Biochemist: What surface does this minibinder cover on its target, an aladin-like protein from Daphnia?

The target: MDGHIQAAAWSPCGTKAIFADSVHLILDCVGKSSSTKASTVVADFTETQSLTEETERFGGLVQDLVWDSRGERLVVIFRTTDYVALFRTLYSPTLSLFPCGVMKGELDEVATTIQFKPDFENGSLLTVGWSSGRIQHVPFYFLPQQLET

The starting binder: MSRLERVLERLRKIIEEVRRILNDRESDETFREKLEEARRLAREKLPGIDEVESFGIYPDPDGTQVDILFNLRPQ

The predicted pose of the binder on its target:
């Protein structure tokens, strides 16, 4: 085991952690022995990705990550790309991350700080600190879709 | 009342209209059309709210949820 961990986020129940190792997110079970390095890679950001617009690229070296208070959304920021990436998290039977949103700062600006506020009606409130010193509030609203009611 | 709370109240109408547009569909085939319609409505309405810098409307990969986010200007 080495000290390559750059950031970590805890599940709301405190039983699992996701940590960043360069361009990877790694799921680990909290309270186990040193076997944590045998844990599952759940994301690989070596190559940049887009969600809907090809110019909205995210990826590269991971800087930080946070889970919302419901354990349903994970936000990841990067050192080398401008976009803040939003993922839906789902356990079935392992953790899966589905990209479901992106945000960016102003030109040549990258996110340096992220946090979620609890108890936000119909969503979550993200606060982003940008490298310029700009503080930005980002309300997220989650609209379930009933495609197979 | 904080500035943030006032902005959030002004966004509620837009959020409800987006929800109506997205829910007014009969199949997966019309979802992308409704998604683009919702994006157009937001682009049309949001310039009237100075506090909003930008927005995004994003479906998850299997289409079971849609996220709306608003990037708000700092004050």
């Amino acid at each position: 085991m080495d000290g390559h961990i750059q950031a970590a986020a805890w599940s709301p129940c405190g039983t699992k952690a996701i940590f960043a190792d360069s361009v990877h997110l790694i799921l680990d079970c909290v309270g186990k022995s040193s076997s944590t390095k045998a844990s599952t890679v759940v994301a690989d950001f070596t190559e940049t990705q887009s969600l809907t617009e090809e110019t909205e690229r995210f990826g590269g070296l991971v800087q930080d990550l946070v889970w919302d208070s419901r354990g349903e959304r994970l936000v990841v920021i990067f050192r080398t790309t401008d976009y803040v990436a939003l993922f839906r998290t789902l356990y079935s039977p392992t953790l899966s991350l589905f990209p479901c949103g992106v945000m960016k700062g102003e030109l040549d600006e990258v996110a340096t700080t992220i946090q979620f506020k609890p108890d936000f009606e119909n969503g979550s409130l993200l606060t982003v600190g940008w490298s310029s010193g700009r503080i930005q509030h980002v309300p997220f609203y989650f609209l379930p879709q009933q495609l197979e009611t | 009342m904080s500035r943030l709370e006032r902005v959030l109240e002004r966004l509620r109408k837009i959020i409800e209209e987006v929800r109506r547009i997205l829910n007014d569909r009969e199949s997966d085939e019309t979802f992308r059309e409704k998604l683009e319609e919702a994006r157009r409505l937001a682009r049309e309405k949001l310039p009237g709210i100075d506090e909003v810098e930008s927005f995004g409307i994003y479906p998850d990969p299997d289409g079971t949820q849609v996220d709306i986010l608003f990037n708000l200007r700092p004050q």

Structural biologist: Mainly a largely hydrophobic strand, target His137 to Leu143. The binder's second strand pairs with it through backbone hydrogen bonds, while its first helix covers the side chains. All structures and outcomes here are computed estimates, not measurements.

Biochemist: What happens when the first trial changes binder leucine 69 to methionine?

Structural biologist: Leu69, in the second strand, touches target Val138 and Phe140. Predicted binding is stronger, making this the running best. Methionine keeps both partners, and its flexibility may improve the fit.

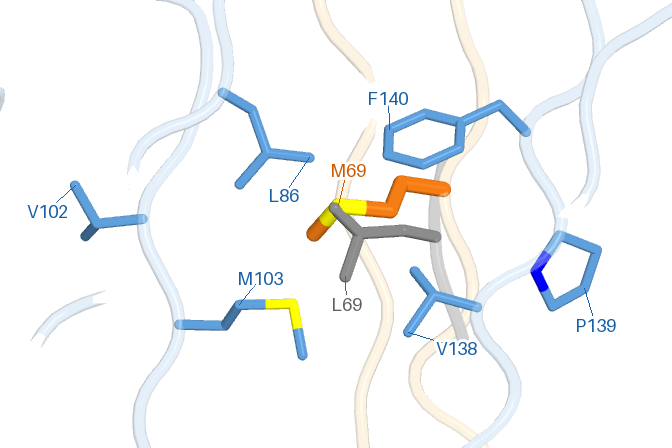
Leucine 69 to methionine near target Val138 and Phe140, with the old side chain gray, the new orange and target residues blue. In every panel, a dashed line is a polar contact in that particular model; only those that persist from model to model count as bonds in the text.

Biochemist: And arginine 12 to glutamate with lysine 34 to arginine?

Structural biologist: Neither helical residue holds a steady target contact. The pair comes out ahead in the prediction and is kept. Binder Glu12 now lies against target Tyr141 while binder Arg34 stays unengaged, suggesting glutamate contributes, though neither substitution is isolated.

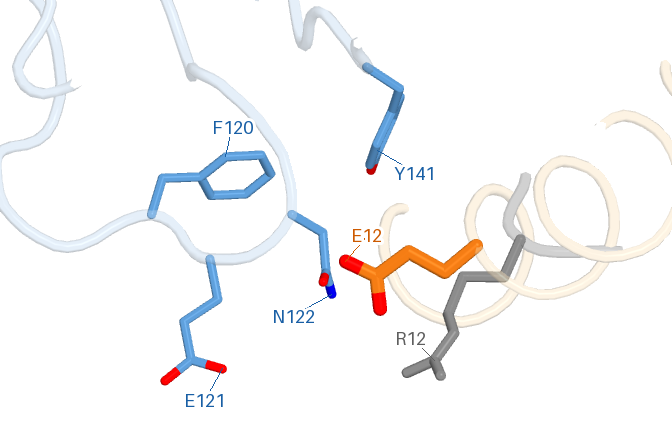
Arginine 12 to glutamate near target Tyr141.

Biochemist: What about leucine 4 to phenylalanine?

Structural biologist: Leu4, in the first helix, rests on target His137. Predicted binding is weaker, so leucine stays. The ring trades that partner for target Leu125, and binder Arg19 loses target Leu143; those losses may explain it.

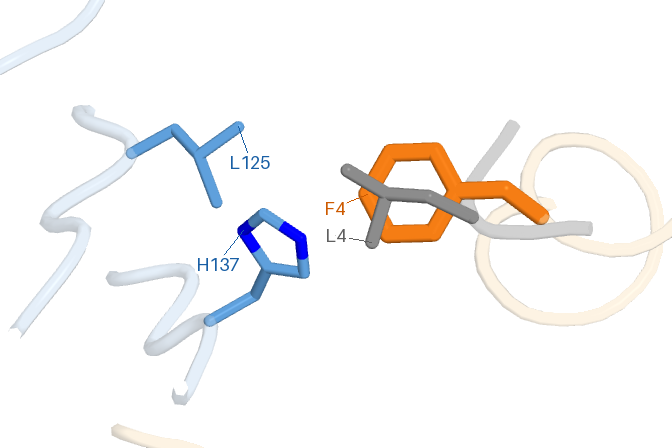
Leucine 4 to phenylalanine near target Leu125 and His137.

Biochemist: And leucine 22 to phenylalanine?

Structural biologist: Leu22, further along that helix, grazes target Leu143 and Gln145. The substitution is disfavored by the calculation and dropped. The ring finds no lasting partner and binder Val66 loses target Gln145, so the bulk probably fits poorly.

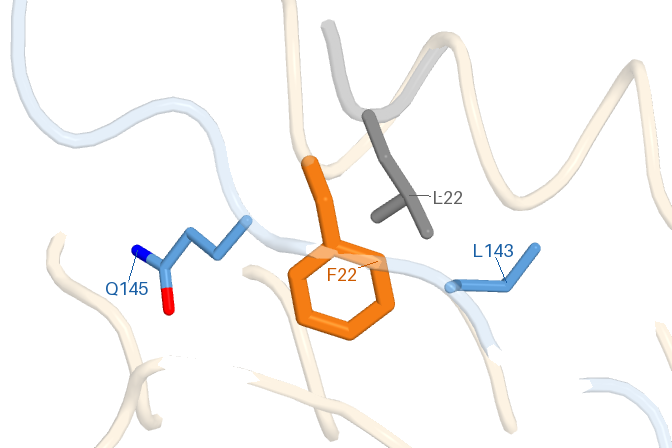
Leucine 22 to phenylalanine near target Leu143 and Gln145.

Biochemist: How about alanine 38 to valine, glutamine 65 to isoleucine and asparagine 71 to valine?

Structural biologist: Ala38, in the second helix, has no steady partner. In the second strand, Gln65 touches target Phe142, and Asn71 brushes target Met103 and Gln136 to Val138. Predicted binding is far stronger, and all three join the running best. Binder Ile65 meets target Arg88 and Pro144, binder Val71 settles against target Met103, and binder Val18 and Leu22 close onto target Leu143. Branched, strand-favoring residues may steady the pairing strand, but no single substitution can take the credit.

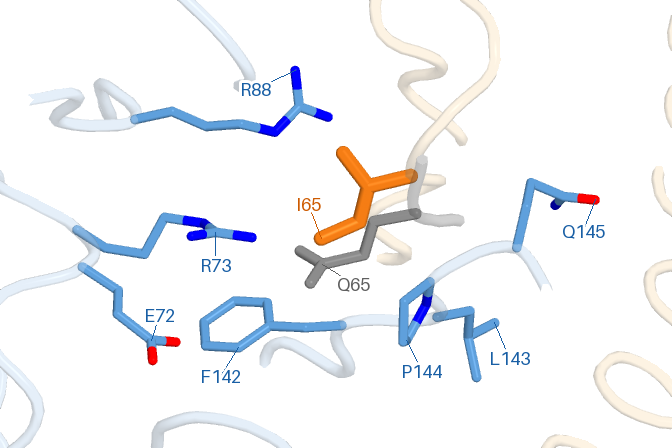
Glutamine 65 to isoleucine near target Arg88, Phe142 and Pro144.

Biochemist: Then valine 18 to alanine, alanine 42 to leucine and glutamine 75 to serine?

Structural biologist: Val18 touches target Leu143, and Ala42 has no regular contact. Terminal Gln75 touches target His137 and bonds backbone to backbone with target Ile135. Predicted binding is about unchanged, so none is kept. Positions 18 and 75 loosen, perhaps offset by binder Leu11 reaching target Tyr141.

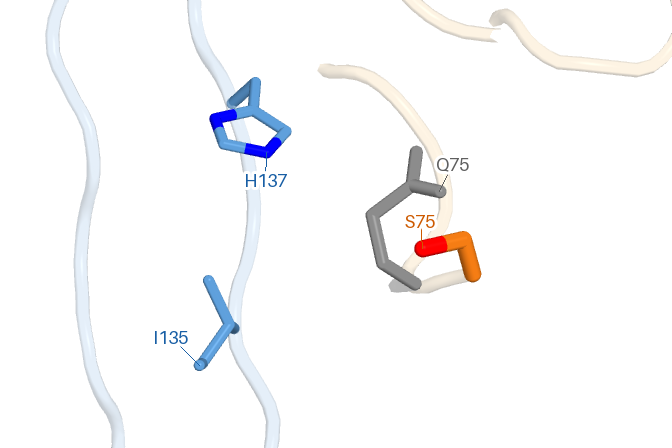
Glutamine 75 to serine near target Ile135 and His137.

Biochemist: What of aspartate 24 to leucine, phenylalanine 31 to tryptophan and phenylalanine 70 to aspartate?

Structural biologist: Loop residue Asp24 is unengaged, and helical Phe31 touches target Gln145. Phe70 pairs with target Pro139 and covers both it and target Tyr141. The variant comes out far behind in the prediction and is discarded. It cannot be placed reliably on the target. Burying a charge at position 70 is a plausible cause, though the other substitutions may contribute.

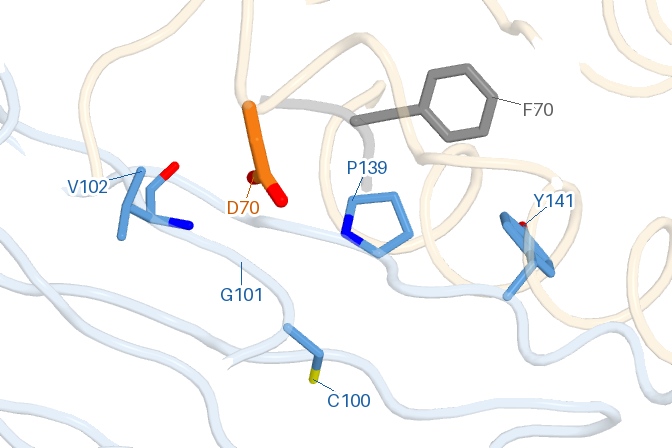
Phenylalanine 70 to aspartate, overlaid on the earlier design's pose, near target Pro139 and Tyr141.

Biochemist: And methionine 1 to leucine, glutamate 53 to glutamine and arginine 73 to lysine?

Structural biologist: Met1 has no steady partner. Glu53, in the first strand, hydrogen-bonds to target Gln136 near the like-charged target Glu106; binder Arg73 skims that glutamine. The calculation is neutral, and the running best stands. Binder Gln53 keeps the bond and removes the like charge, without evident benefit.

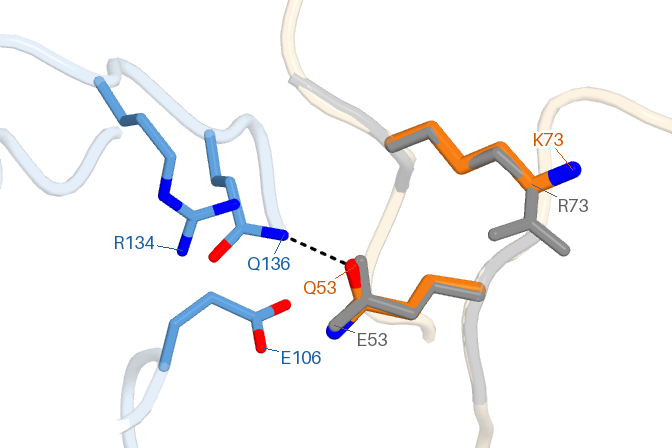
Glutamate 53 to glutamine and arginine 73 to lysine near target Glu106 and Gln136.

Biochemist: What about leucine 41 to histidine with isoleucine 65 to methionine?

Structural biologist: Leu41, in the second helix, lacks a stable target contact; Ile65 touches target Arg88 and Pro144. The pair is disfavored by the calculation and dropped. Methionine loses the arginine contact, and binder Leu4 and Leu8 switch partners. Histidine might disturb the helices' packing, but its effect is not isolated.

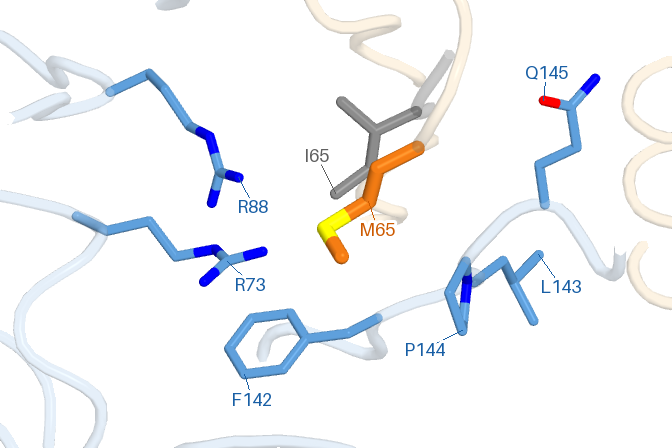
Isoleucine 65 to methionine near target Arg88 and Pro144.

Biochemist: And arginine 25 to histidine with glutamine 75 to serine?

Structural biologist: Arg25 sits unengaged in a loop, while Gln75 holds target Ile135 and His137. The prediction comes out level, so neither is adopted. Histidine bonds to the backbone of target Gln146 as serine lets go, possibly an even trade.

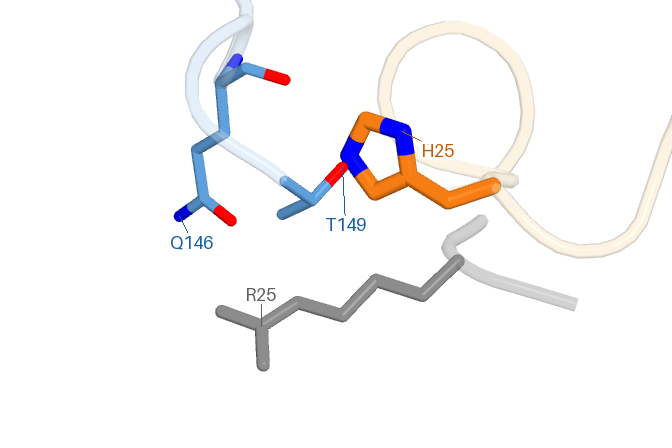
Arginine 25 to histidine near target Gln146.

Biochemist: Suppose those two substitutions come with isoleucine 65 to methionine?

Structural biologist: Arg25 and Gln75 start as before, with Ile65 against target Arg88 and Pro144. Predicted binding hardly moves, and nothing carries forward. Methionine adds target Phe142 and Leu143, histidine engages target Gln146, and serine loosens. The extra contacts bring no apparent gain.

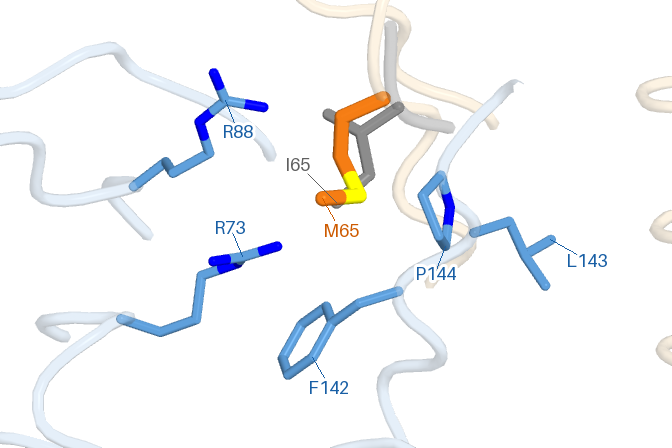
Isoleucine 65 to methionine near target Arg88, Phe142, Leu143 and Pro144.

Biochemist: How does leucine 4 to phenylalanine fare on the current running best?

Structural biologist: Leu4 still rests on target His137. The calculation shows little difference, and leucine remains. This time the ring reaches target Leu125 without giving up the histidine, which may be why it is tolerated.

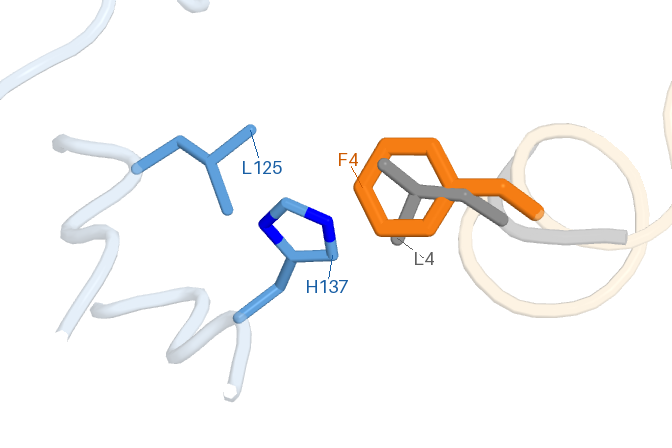
Leucine 4 to phenylalanine beside target Leu125 and His137.

Biochemist: And aspartate 62 to glycine with isoleucine 65 to methionine?

Structural biologist: Loop residue Asp62 has no steady partner here; Ile65 touches target Arg88 and Pro144. Predicted binding is similar, so the running best holds. Methionine keeps both contacts and glycine makes none, consistent with little change.

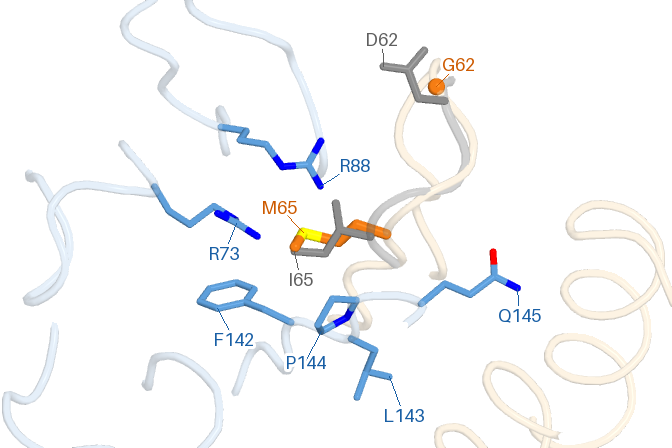
Isoleucine 65 to methionine and aspartate 62 to glycine near target Arg88 and Pro144.

Biochemist: What about arginine 19 to glutamate?

Structural biologist: Arg19, in the first helix, lies against target Leu143. Predicted binding is far weaker, so arginine stays. No dependable bound arrangement emerges. Shorter, negative glutamate may cover the leucine poorly or upset the helix's charge balance, but one contact hardly explains so large an effect.

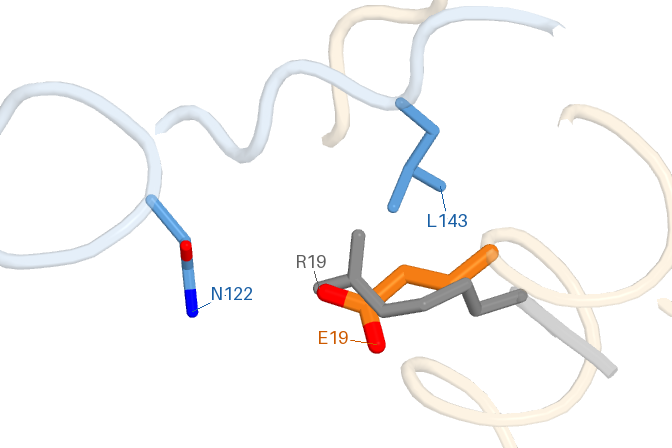
Arginine 19 to glutamate, overlaid on the earlier design's pose, near target Asn122 and Leu143.

Biochemist: And arginine 25 to histidine with isoleucine 65 to glutamate?

Structural biologist: Arg25 is unengaged, and Ile65 meets target Arg88 and Pro144. The pair roughly ties in the prediction and is not kept. Glutamate retains the proline and forms a salt bridge with target Arg73, while histidine bonds to target Gln146. Polar contacts may replace the lost packing.

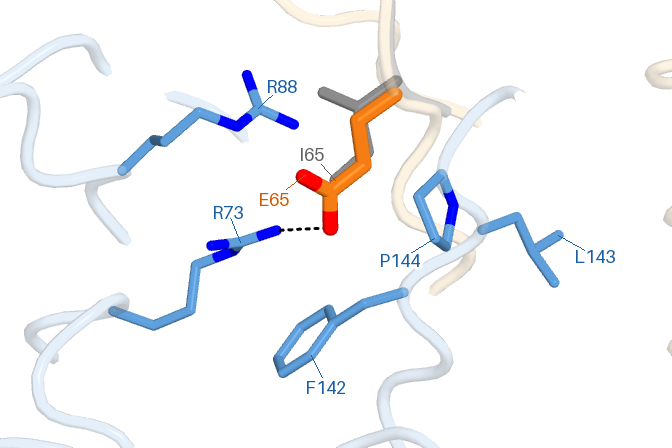
Isoleucine 65 to glutamate near target Arg73, Arg88 and Pro144.

Biochemist: What of leucine 4 to glutamate with leucine 22 to lysine?

Structural biologist: These leucines touch target His137 and Leu143, respectively. The pair is heavily disfavored by the calculation and dropped. The binder's placement becomes uncertain. Charges probably spoil the first helix's nonpolar packing, though either substitution could be responsible.

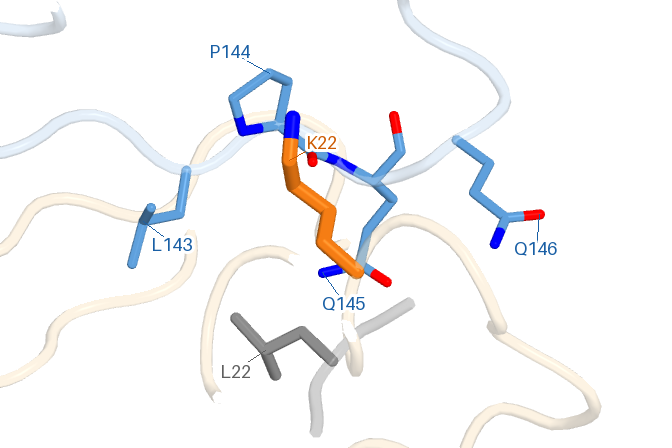
Leucine 22 to lysine, overlaid on the earlier design's pose, near target Leu143 and Gln145.

Biochemist: Which design is best overall?

Structural biologist: The fifth trial's, carrying Glu12, Arg34, Val38, Ile65, Met69 and Val71. Its predicted binding is far stronger than the starting binder's, with a confidently modelled interface.

Its sequence: MSRLERVLERLEKIIEEVRRILNDRESDETFRERLEEVRRLAREKLPGIDEVESFGIYPDPDGTIVDIMFVLRPQ

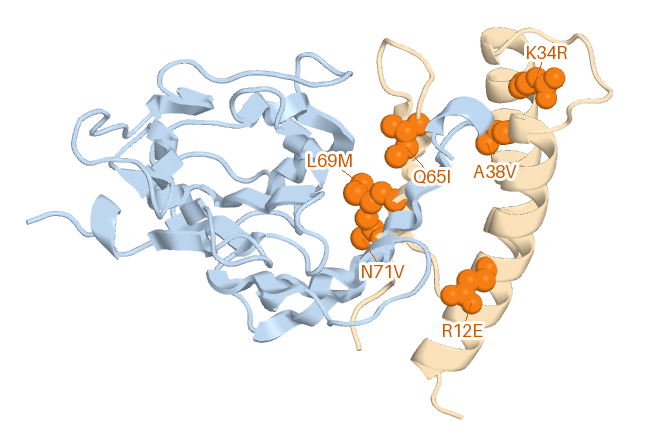
The final complex, with the target pale blue, the binder pale orange and side chains differing from the start as orange spheres.

Biochemist: So what does this target want from a binder?

Structural biologist: The predictions favor a paired strand, with binder Val66, Ile68, Phe70 and Leu72 bonding to the target's backbone. Along it they favor methionine at 69 against target Val138 and Phe140. The best design also has an aromatic ring at 70, a small hydrophobe at 71, and an acid at 67 facing target Arg73 and Arg88. Its first helix supplies nonpolar cover through Leu4, Leu8, Ile15 and Leu22, with Arg19 over target Leu143.

Binder positions 25, 65 and 75 appear more tolerant. The predictions disfavor glutamate at 19, phenylalanine at 22, and the combinations that put charge at 70, or at 4 and 22.